Biochemist: A loop glutamate, met by two arginines and a histidine from the binder, stands out at this site. The target is a lipocalin-like domain-containing protein from unclassified Desulfobacterales, possibly just one domain of it.

Target: MKTFKIALFLVLMTILQTGCGTMNNAPGGNVPEDIRRVFVGMWEGEYVDHEGNLLRTWMQNRSEDGTYTIVFFHHTEEGIYKSTQKGKWWIDRHRFYEIAPDVMEEPEIYRFEILSENEIRFRSIVKDYEFIDRRIQDCHDVETI

Starting antibody Fv: VH: QVQLLESGAVLARPGTSVKISCKASGFTISNYSIHWVKQRPGQGLEWIGGNSEKNGELMYDPKFQGRVTITADTSTSTVFMELSSLRSEDTAVYYCARLNHGRFRYWGQGTLVTVSS VL: DIQMTQSPSSLSASVGDRVTITCKASQDISERLSWYQQKPEKAPKSLIYYADILEDGVPSRFSGSGSGTDYTLTISSLQPEDFATYYCLQSYSSPYTFGGGTKVEIK

The predicted pose of the binder on its target:
Amino acid sequence: MKTFKIALFLVLMTILQTGCGTMNNAPGGNVPEDIRRVFVGMWEGEYVDHEGNLLRTWMQNRSEDGTYTIVFFHHTEEGIYKSTQKGKWWIDRHRFYEIAPDVMEEPEIYRFEILSENEIRFRSIVKDYEFIDRRIQDCHDVETI
Amino acid sequence: QVQLLESGAVLARPGTSVKISCKASGFTISNYSIHWVKQRPGQGLEWIGGNSEKNGELMYDPKFQGRVTITADTSTSTVFMELSSLRSEDTAVYYCARLNHGRFRYWGQGTLVTVSS
Amino acid sequence: DIQMTQSPSSLSASVGDRVTITCKASQDISERLSWYQQKPEKAPKSLIYYADILEDGVPSRFSGSGSGTDYTLTISSLQPEDFATYYCLQSYSSPYTFGGGTKVEIK
């Protein structure tokens, strides 16, 4: 396999080099459509431990139909390992839900804060952590990265 | 299927100890939180302790701290609760239950402990 | 320690009645509140968690609501199988504490 550095570099360059418009389809459910629409699209994020070590990064697509695909890049001492999850997402009042049936017994639940159209903060209601998703303007399939 | 099967009823004397088992099937016990709940005859539910969903650390209600010990044997998929220095008010049904997202979704059938003076 | 004050301690109702049970926490518990049903000689059964999320298989006549310190379980149209004792639980901080229970009886 190519070195981890080369693979990560190619993925980042592909994302940065491709531009596309915002998602323009937002037929919603019964929740305020303008709030739900903010969550649709392509997103990236990272999780850093208390010591500042980057533990994982991700890229995901949240589709208008309530499905999602997320690709994680896990940073270990032995290298970077990729994993992919697919599932469903939805919003109920002020909570964000997601479930990937292959890896979860029940939905994960977050409180969220919309910082801008391009940044959303999520806080787990069960576990003691938070993260920020940042929008990316890339039209390609997350899974192929 | 997730199932919790507890050990049988116990008759004990005051001042002795009892150790109750909770055999788990359908999941790996080291990945989950198992707690214990007491119910005296005709009374409400009372939380005893269990491991934290957040970090796995054992927690006990102070009322039981020093008399209760919760342990696990992963090779037999069994969680134990030992209650020492038994008193008449320890006569109760003891449930094990698996905590998920802050609630007890799966329960054992309960173990009756009778402490006769 | 967080005290959970559940009321009423008992009630009598007829089939078809709307039943409301409340739990008040001594401090904000951030919706870490669950509801249980217990029938005689049986283990409790989880109904609702995180204040308002209904467990799979629980009839839609059950609903939960509330935030902060005040939480409510509602049965919109009581059925014969709903006669039981109901408990709330806070799991915001250790020690976890149950409400005192509400026995729902046939009138």

Structural biologist: That is target Glu106. I call the binder's heavy and light chains HC and LC, numbering each sequentially rather than by an antibody scheme. Every structure and outcome here is computed, and none comes from an assay.

Biochemist: What does LC S30D, in CDR-L1, do?

Structural biologist: LC Ser30 only grazes target Arg111. The candidate is predicted to bind better and becomes the incumbent. Asp30 makes a salt bridge and a backbone hydrogen bond with Arg111, so complementary charge probably explains the gain.

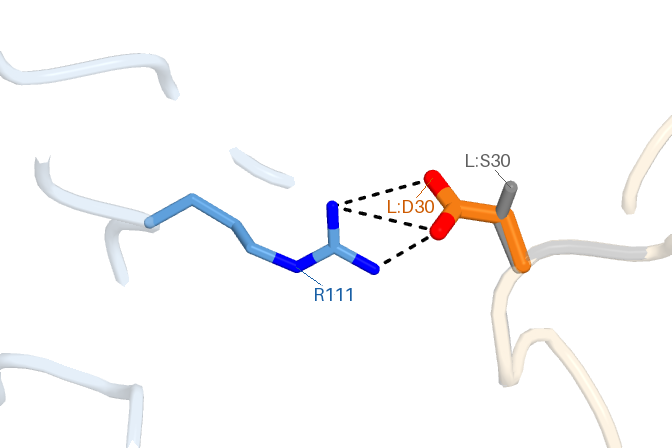
LC S30D near target Arg111, with the old side chain gray, the new one orange and target residues blue. In every panel, a dashed line is a polar contact in that particular model; a bond that most other predictions lack is treated as absent in the text.

Biochemist: And LC Y50W, in CDR-L2?

Structural biologist: LC Tyr50 rests against target Arg95 and Ile125, with a backbone hydrogen bond to Arg95. The candidate ranks far worse. No reliable placement emerges, perhaps because the indole is too bulky here.

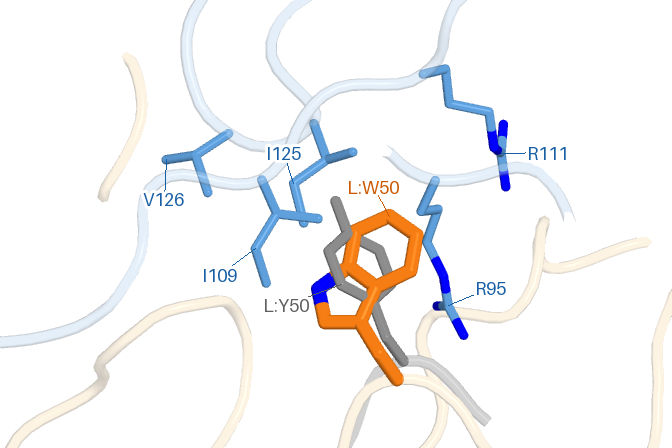
LC Y50W among target Arg95, Ile109, Arg111, Ile125 and Val126.

Biochemist: What about LC E31N?

Structural biologist: LC Glu31 forms salt bridges with target Arg95 and Arg111 and hydrogen-bonds to His94. The ranking hardly moves, so the incumbent stays. Asn31 holds no lasting contact, and LC Tyr50 loses its backbone bond. The contacts don't explain why this costs so little.

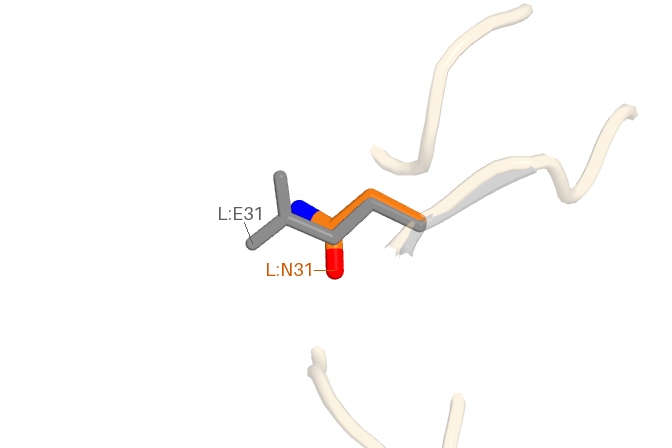
LC E31N, with no target residue close enough to draw.

Biochemist: How does HC N31L fare in CDR-H1?

Structural biologist: HC Asn31 has no stable partner on the target. The modelled interaction is about as strong as before. Leucine finds no partner either and is not kept.

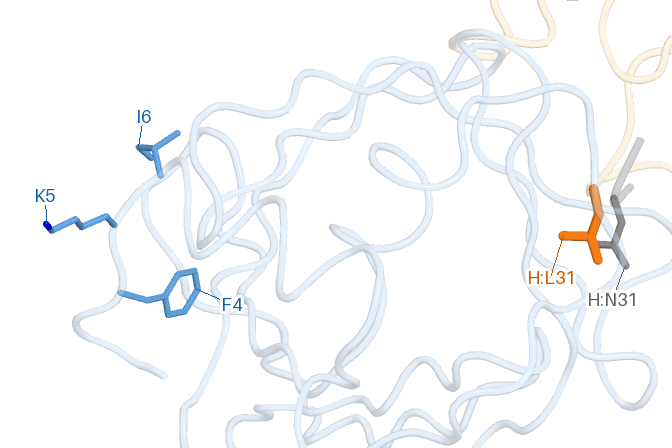
HC N31L beside target Phe4, Lys5 and Ile6.

Biochemist: Suppose HC S30W comes with HC R103Y?

Structural biologist: Ser30 doesn't engage the target, while Arg103, in CDR-H3, forms a salt bridge with target Glu106. This pair is predicted to bind far worse. Its placement is uncertain; losing the charge pair is a plausible cause, but tryptophan may contribute.

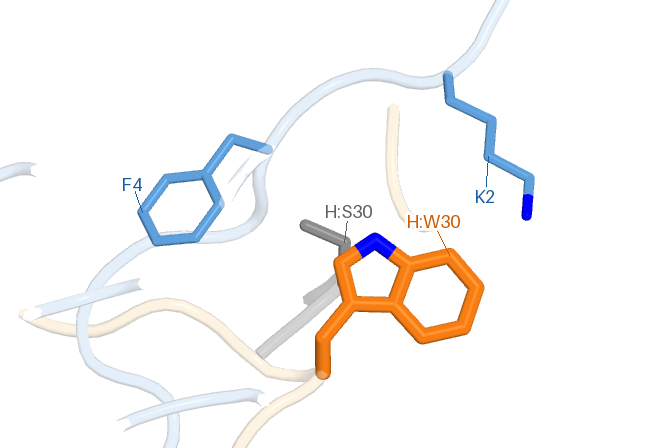
HC S30W beside target Lys2 and Phe4.

Biochemist: What happens with LC R32S?

Structural biologist: LC Arg32 hydrogen-bonds to the backbone of target Ile125 but lies near the similarly charged Arg111. The candidate ranks level with the incumbent, which stays. Serine makes no consistent contact, so the lost bond and the relieved repulsion may cancel.

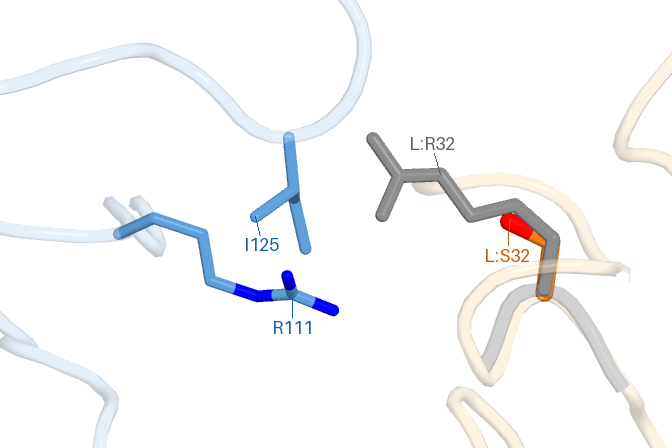
LC R32S near target Arg111 and Ile125.

Biochemist: And HC H101D with HC R103I, both in CDR-H3?

Structural biologist: His101 hydrogen-bonds to target Glu106 and lies against it, Ile109, Ile125 and Val126; Arg103 pairs with Glu106. The modelled interaction gets much weaker, with no trustworthy pose. Adding an acid and removing a base beside a glutamate is probably unfavorable, though the two effects can't be separated.

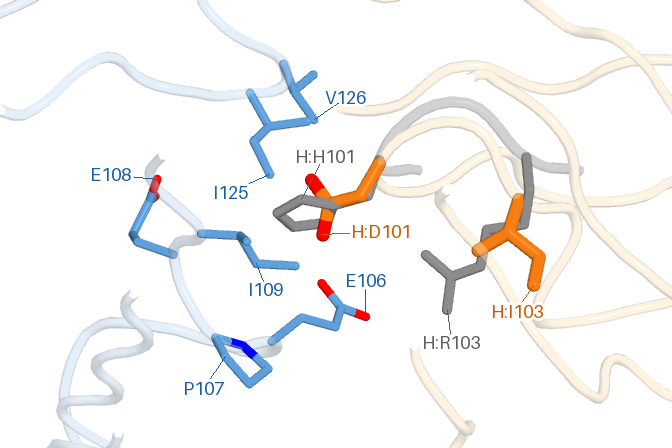
HC H101D and R103I by target Glu106, Ile109, Ile125 and Val126.

Biochemist: What of HC S30T?

Structural biologist: HC Ser30 has no regular target contact, and predicted binding is essentially unchanged. Threonine adds a methyl group but no contact, and is dropped.

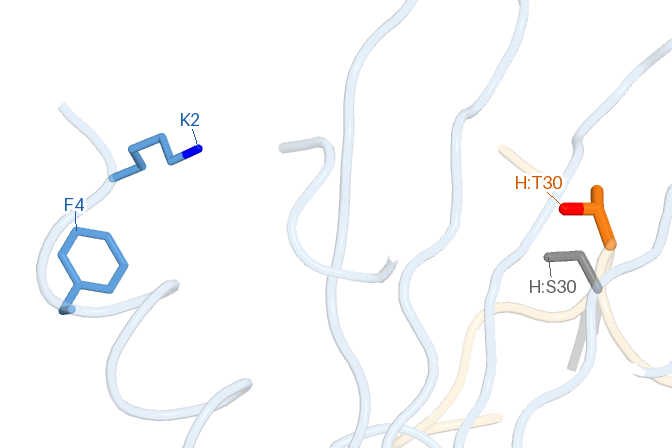
HC S30T beside target Lys2 and Phe4.

Biochemist: How about HC H101Q?

Structural biologist: His101, again, bonds to target Glu106 and touches the nearby hydrophobic residues. The candidate ranks better and takes over as incumbent. Gln101 keeps the Glu106 bond and Val126 contact and adds a hydrogen bond to the backbone of target Pro107. Its flexible amide seems to suit this loop, despite less packing.

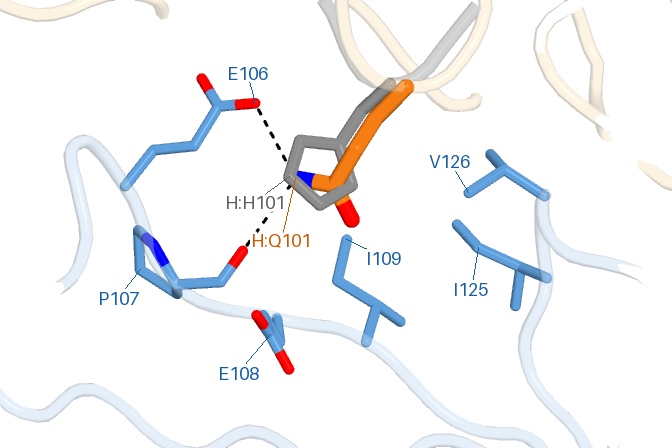
HC H101Q by target Glu106, Pro107, Ile109 and Val126.

Biochemist: What comes of HC Y32R with LC Y50F?

Structural biologist: HC Tyr32 hydrogen-bonds to target Glu105. LC Tyr50 lies against target Arg95, Ile109 and Ile125, with its backbone bond to Arg95. The pair is predicted to bind worse. Phe50 retains that bond and touches Ile125 and Val126, whereas HC Arg32 finds no partner. I suspect the lost Glu105 bond.

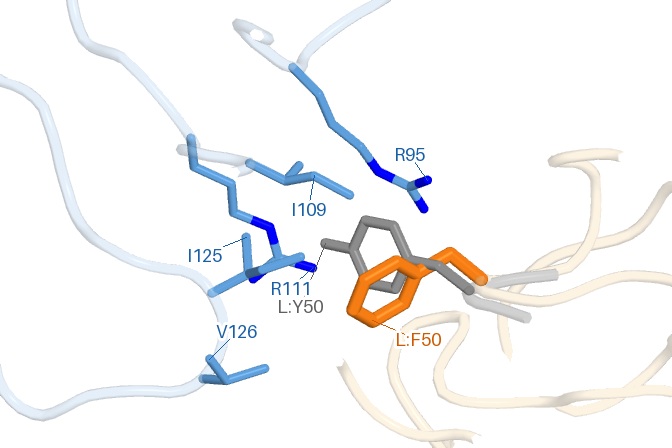
LC Y50F among target Arg95, Ile109, Ile125 and Val126.

Biochemist: And LC Y50F with HC G56Y?

Structural biologist: LC Tyr50 starts with those same contacts, and HC Gly56, in CDR-H2, has none that persist. The candidate ranks about the same, so neither substitution is kept. Tyr56 stays unengaged, while Phe50 keeps the backbone bond and touches target Arg95 and Ile125. The hydroxyl looks dispensable, which strengthens my suspicion of HC Y32R.

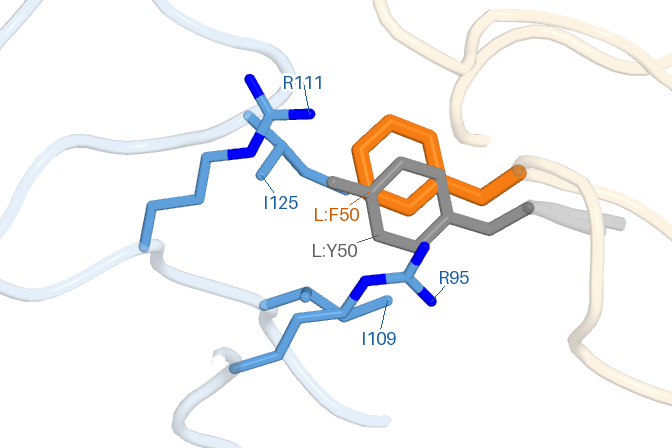
LC Y50F by target Arg95, Ile109, Arg111 and Ile125.

Biochemist: What about HC T28I with HC Q101K?

Structural biologist: Thr28, in CDR-H1, has no firm contact; Gln101 bonds to target Glu106 and the Pro107 backbone and touches Val126. The modelled interaction gets weaker. Yet Lys101 keeps the Pro107 bond and forms salt bridges with target Glu106 and Glu108, while Ile28 stays unengaged. Partly burying a charge may cost more than it returns, but either substitution could be responsible.

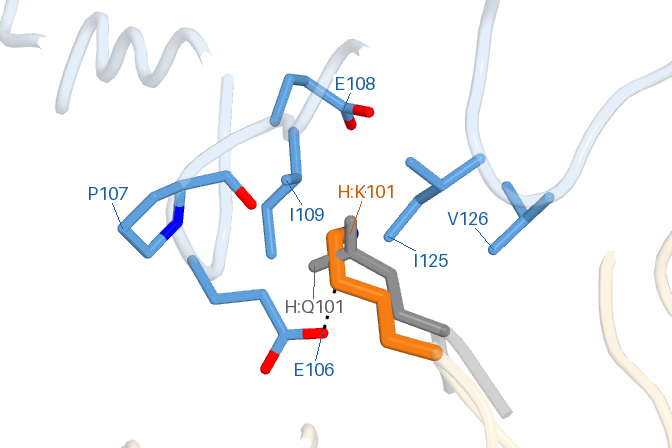
HC Q101K by target Glu106, Pro107, Glu108 and Ile109.

Biochemist: How does HC K54Q do in CDR-H2?

Structural biologist: HC Lys54 just brushes target Val126, Lys127 and Asp128. Predicted binding holds steady, and the incumbent remains. Gln54 bonds to the Val126 backbone and leans on Lys127, apparently to little net effect.

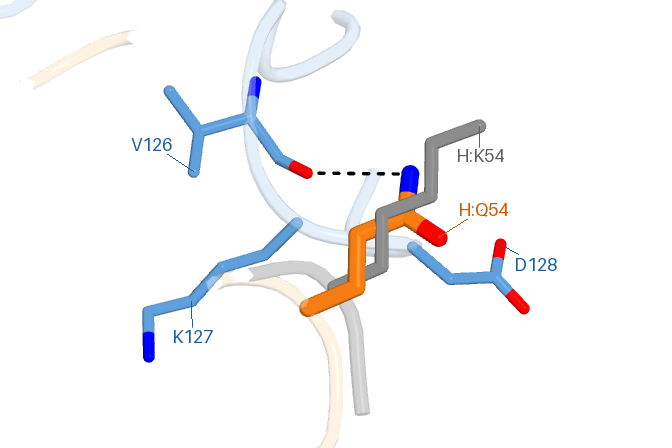
HC K54Q near target Val126, Lys127 and Asp128.

Biochemist: And HC S30L with LC R32F?

Structural biologist: HC Ser30 is unengaged; LC Arg32 touches target Ile125 and bonds to its backbone, close to Arg111. The candidate ranks better and is the new incumbent. Phe32 sits against Ile125, Leu30 has no lasting contact, and in a shifted pose HC Arg105 gains salt bridges to target Glu105 and Glu106. Since serine at LC position 32 brings no gain, the ring may matter beyond removing the charge, though neither substitution is tested alone.

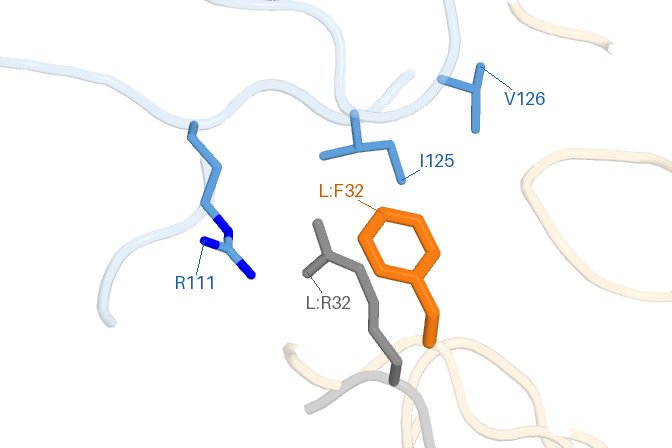
LC R32F near target Arg111, Ile125 and Val126.

Biochemist: What about HC R98S with LC D30W?

Structural biologist: HC Arg98, in CDR-H3, forms a salt bridge with target Glu105, and LC Asp30 forms one with target Arg111, plus a backbone bond. The candidate is predicted to bind far worse and lacks a dependable pose. Removing two charge pairs is the likely reason, with each one's share unknown.

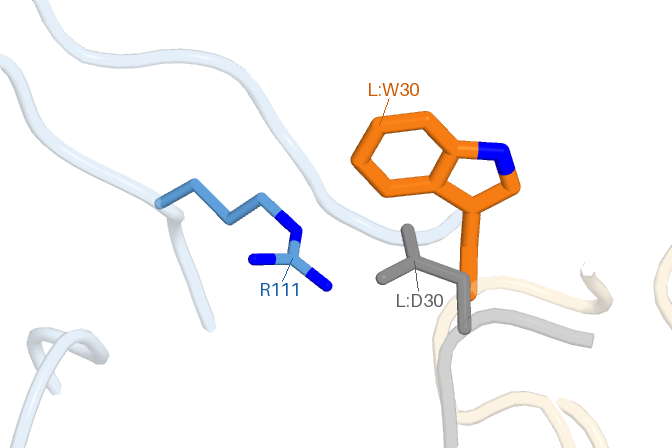
LC D30W near target Arg111.

Biochemist: And HC K54Q together with LC Y50F?

Structural biologist: HC Lys54 now touches target Asp128. LC Tyr50 lies against target Arg95, Ile109 and Ile125, with a backbone bond to Arg95 and a hydrogen bond to Arg111. The modelled interaction gets stronger, and both substitutions are kept. The pose shifts: Gln54 hydrogen-bonds to target Tyr47, Phe50 nestles against Arg95, Arg111 and Ile125, and HC Gln101 gains contact with Ile125 and Val126. Neither substitution brings a gain in earlier candidates, so the benefit may depend on their pairing or on the changed incumbent.

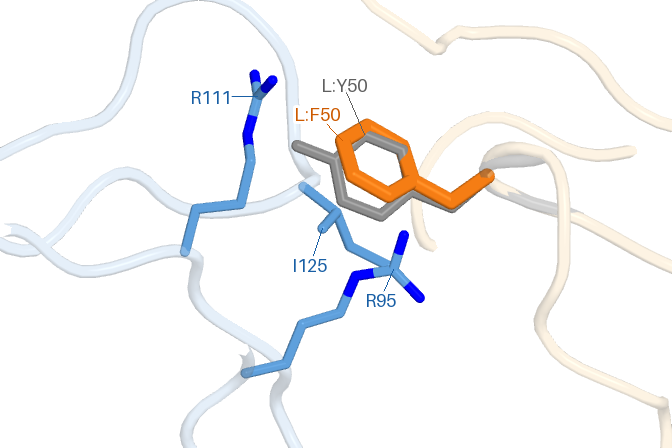
LC Y50F by target Arg95, Arg111 and Ile125.

Biochemist: Which design comes out best overall?

Structural biologist: That last one, carrying HC S30L, K54Q and H101Q with LC S30D, R32F and Y50F. It ranks far better than the start, and its interface is confidently predicted.

Final Fv: VH: QVQLLESGAVLARPGTSVKISCKASGFTILNYSIHWVKQRPGQGLEWIGGNSEQNGELMYDPKFQGRVTITADTSTSTVFMELSSLRSEDTAVYYCARLNQGRFRYWGQGTLVTVSS VL: DIQMTQSPSSLSASVGDRVTITCKASQDIDEFLSWYQQKPEKAPKSLIYFADILEDGVPSRFSGSGSGTDYTLTISSLQPEDFATYYCLQSYSSPYTFGGGTKVEIK

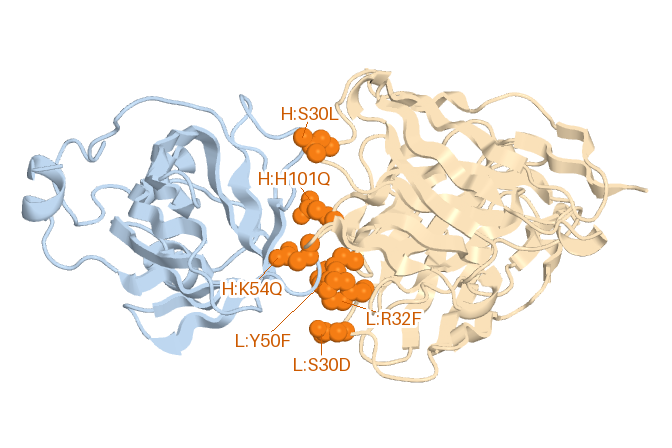
The final complex, with the target pale blue, the binder pale orange and side chains that differ from the start as orange spheres.

Biochemist: So what does this target want from a binder?

Structural biologist: The predictions favor matching two oppositely charged patches. Target Glu105 takes HC Arg98 and a hydrogen bond from HC Tyr32. Target Glu106 takes HC Arg103 and Arg105, with a neutral amide at HC position 101 that also reaches the neighboring backbone. On the basic side, target Arg111 favors an acid at LC position 30, and LC Asp52 pairs with target Arg95; the acid at LC position 31 appears optional.

Around target Ile109, Ile125 and Lys127, the predictions favor nonpolar packing, supplied by LC Phe32, Tyr49, Phe50, Ile53 and Tyr92, while HC Gln54 offers an amide to target Tyr47. They disfavor tryptophan at LC position 50. Judging only from paired substitutions, they also argue against charge at HC position 101 and against giving up HC Tyr32, Arg98 or Arg103.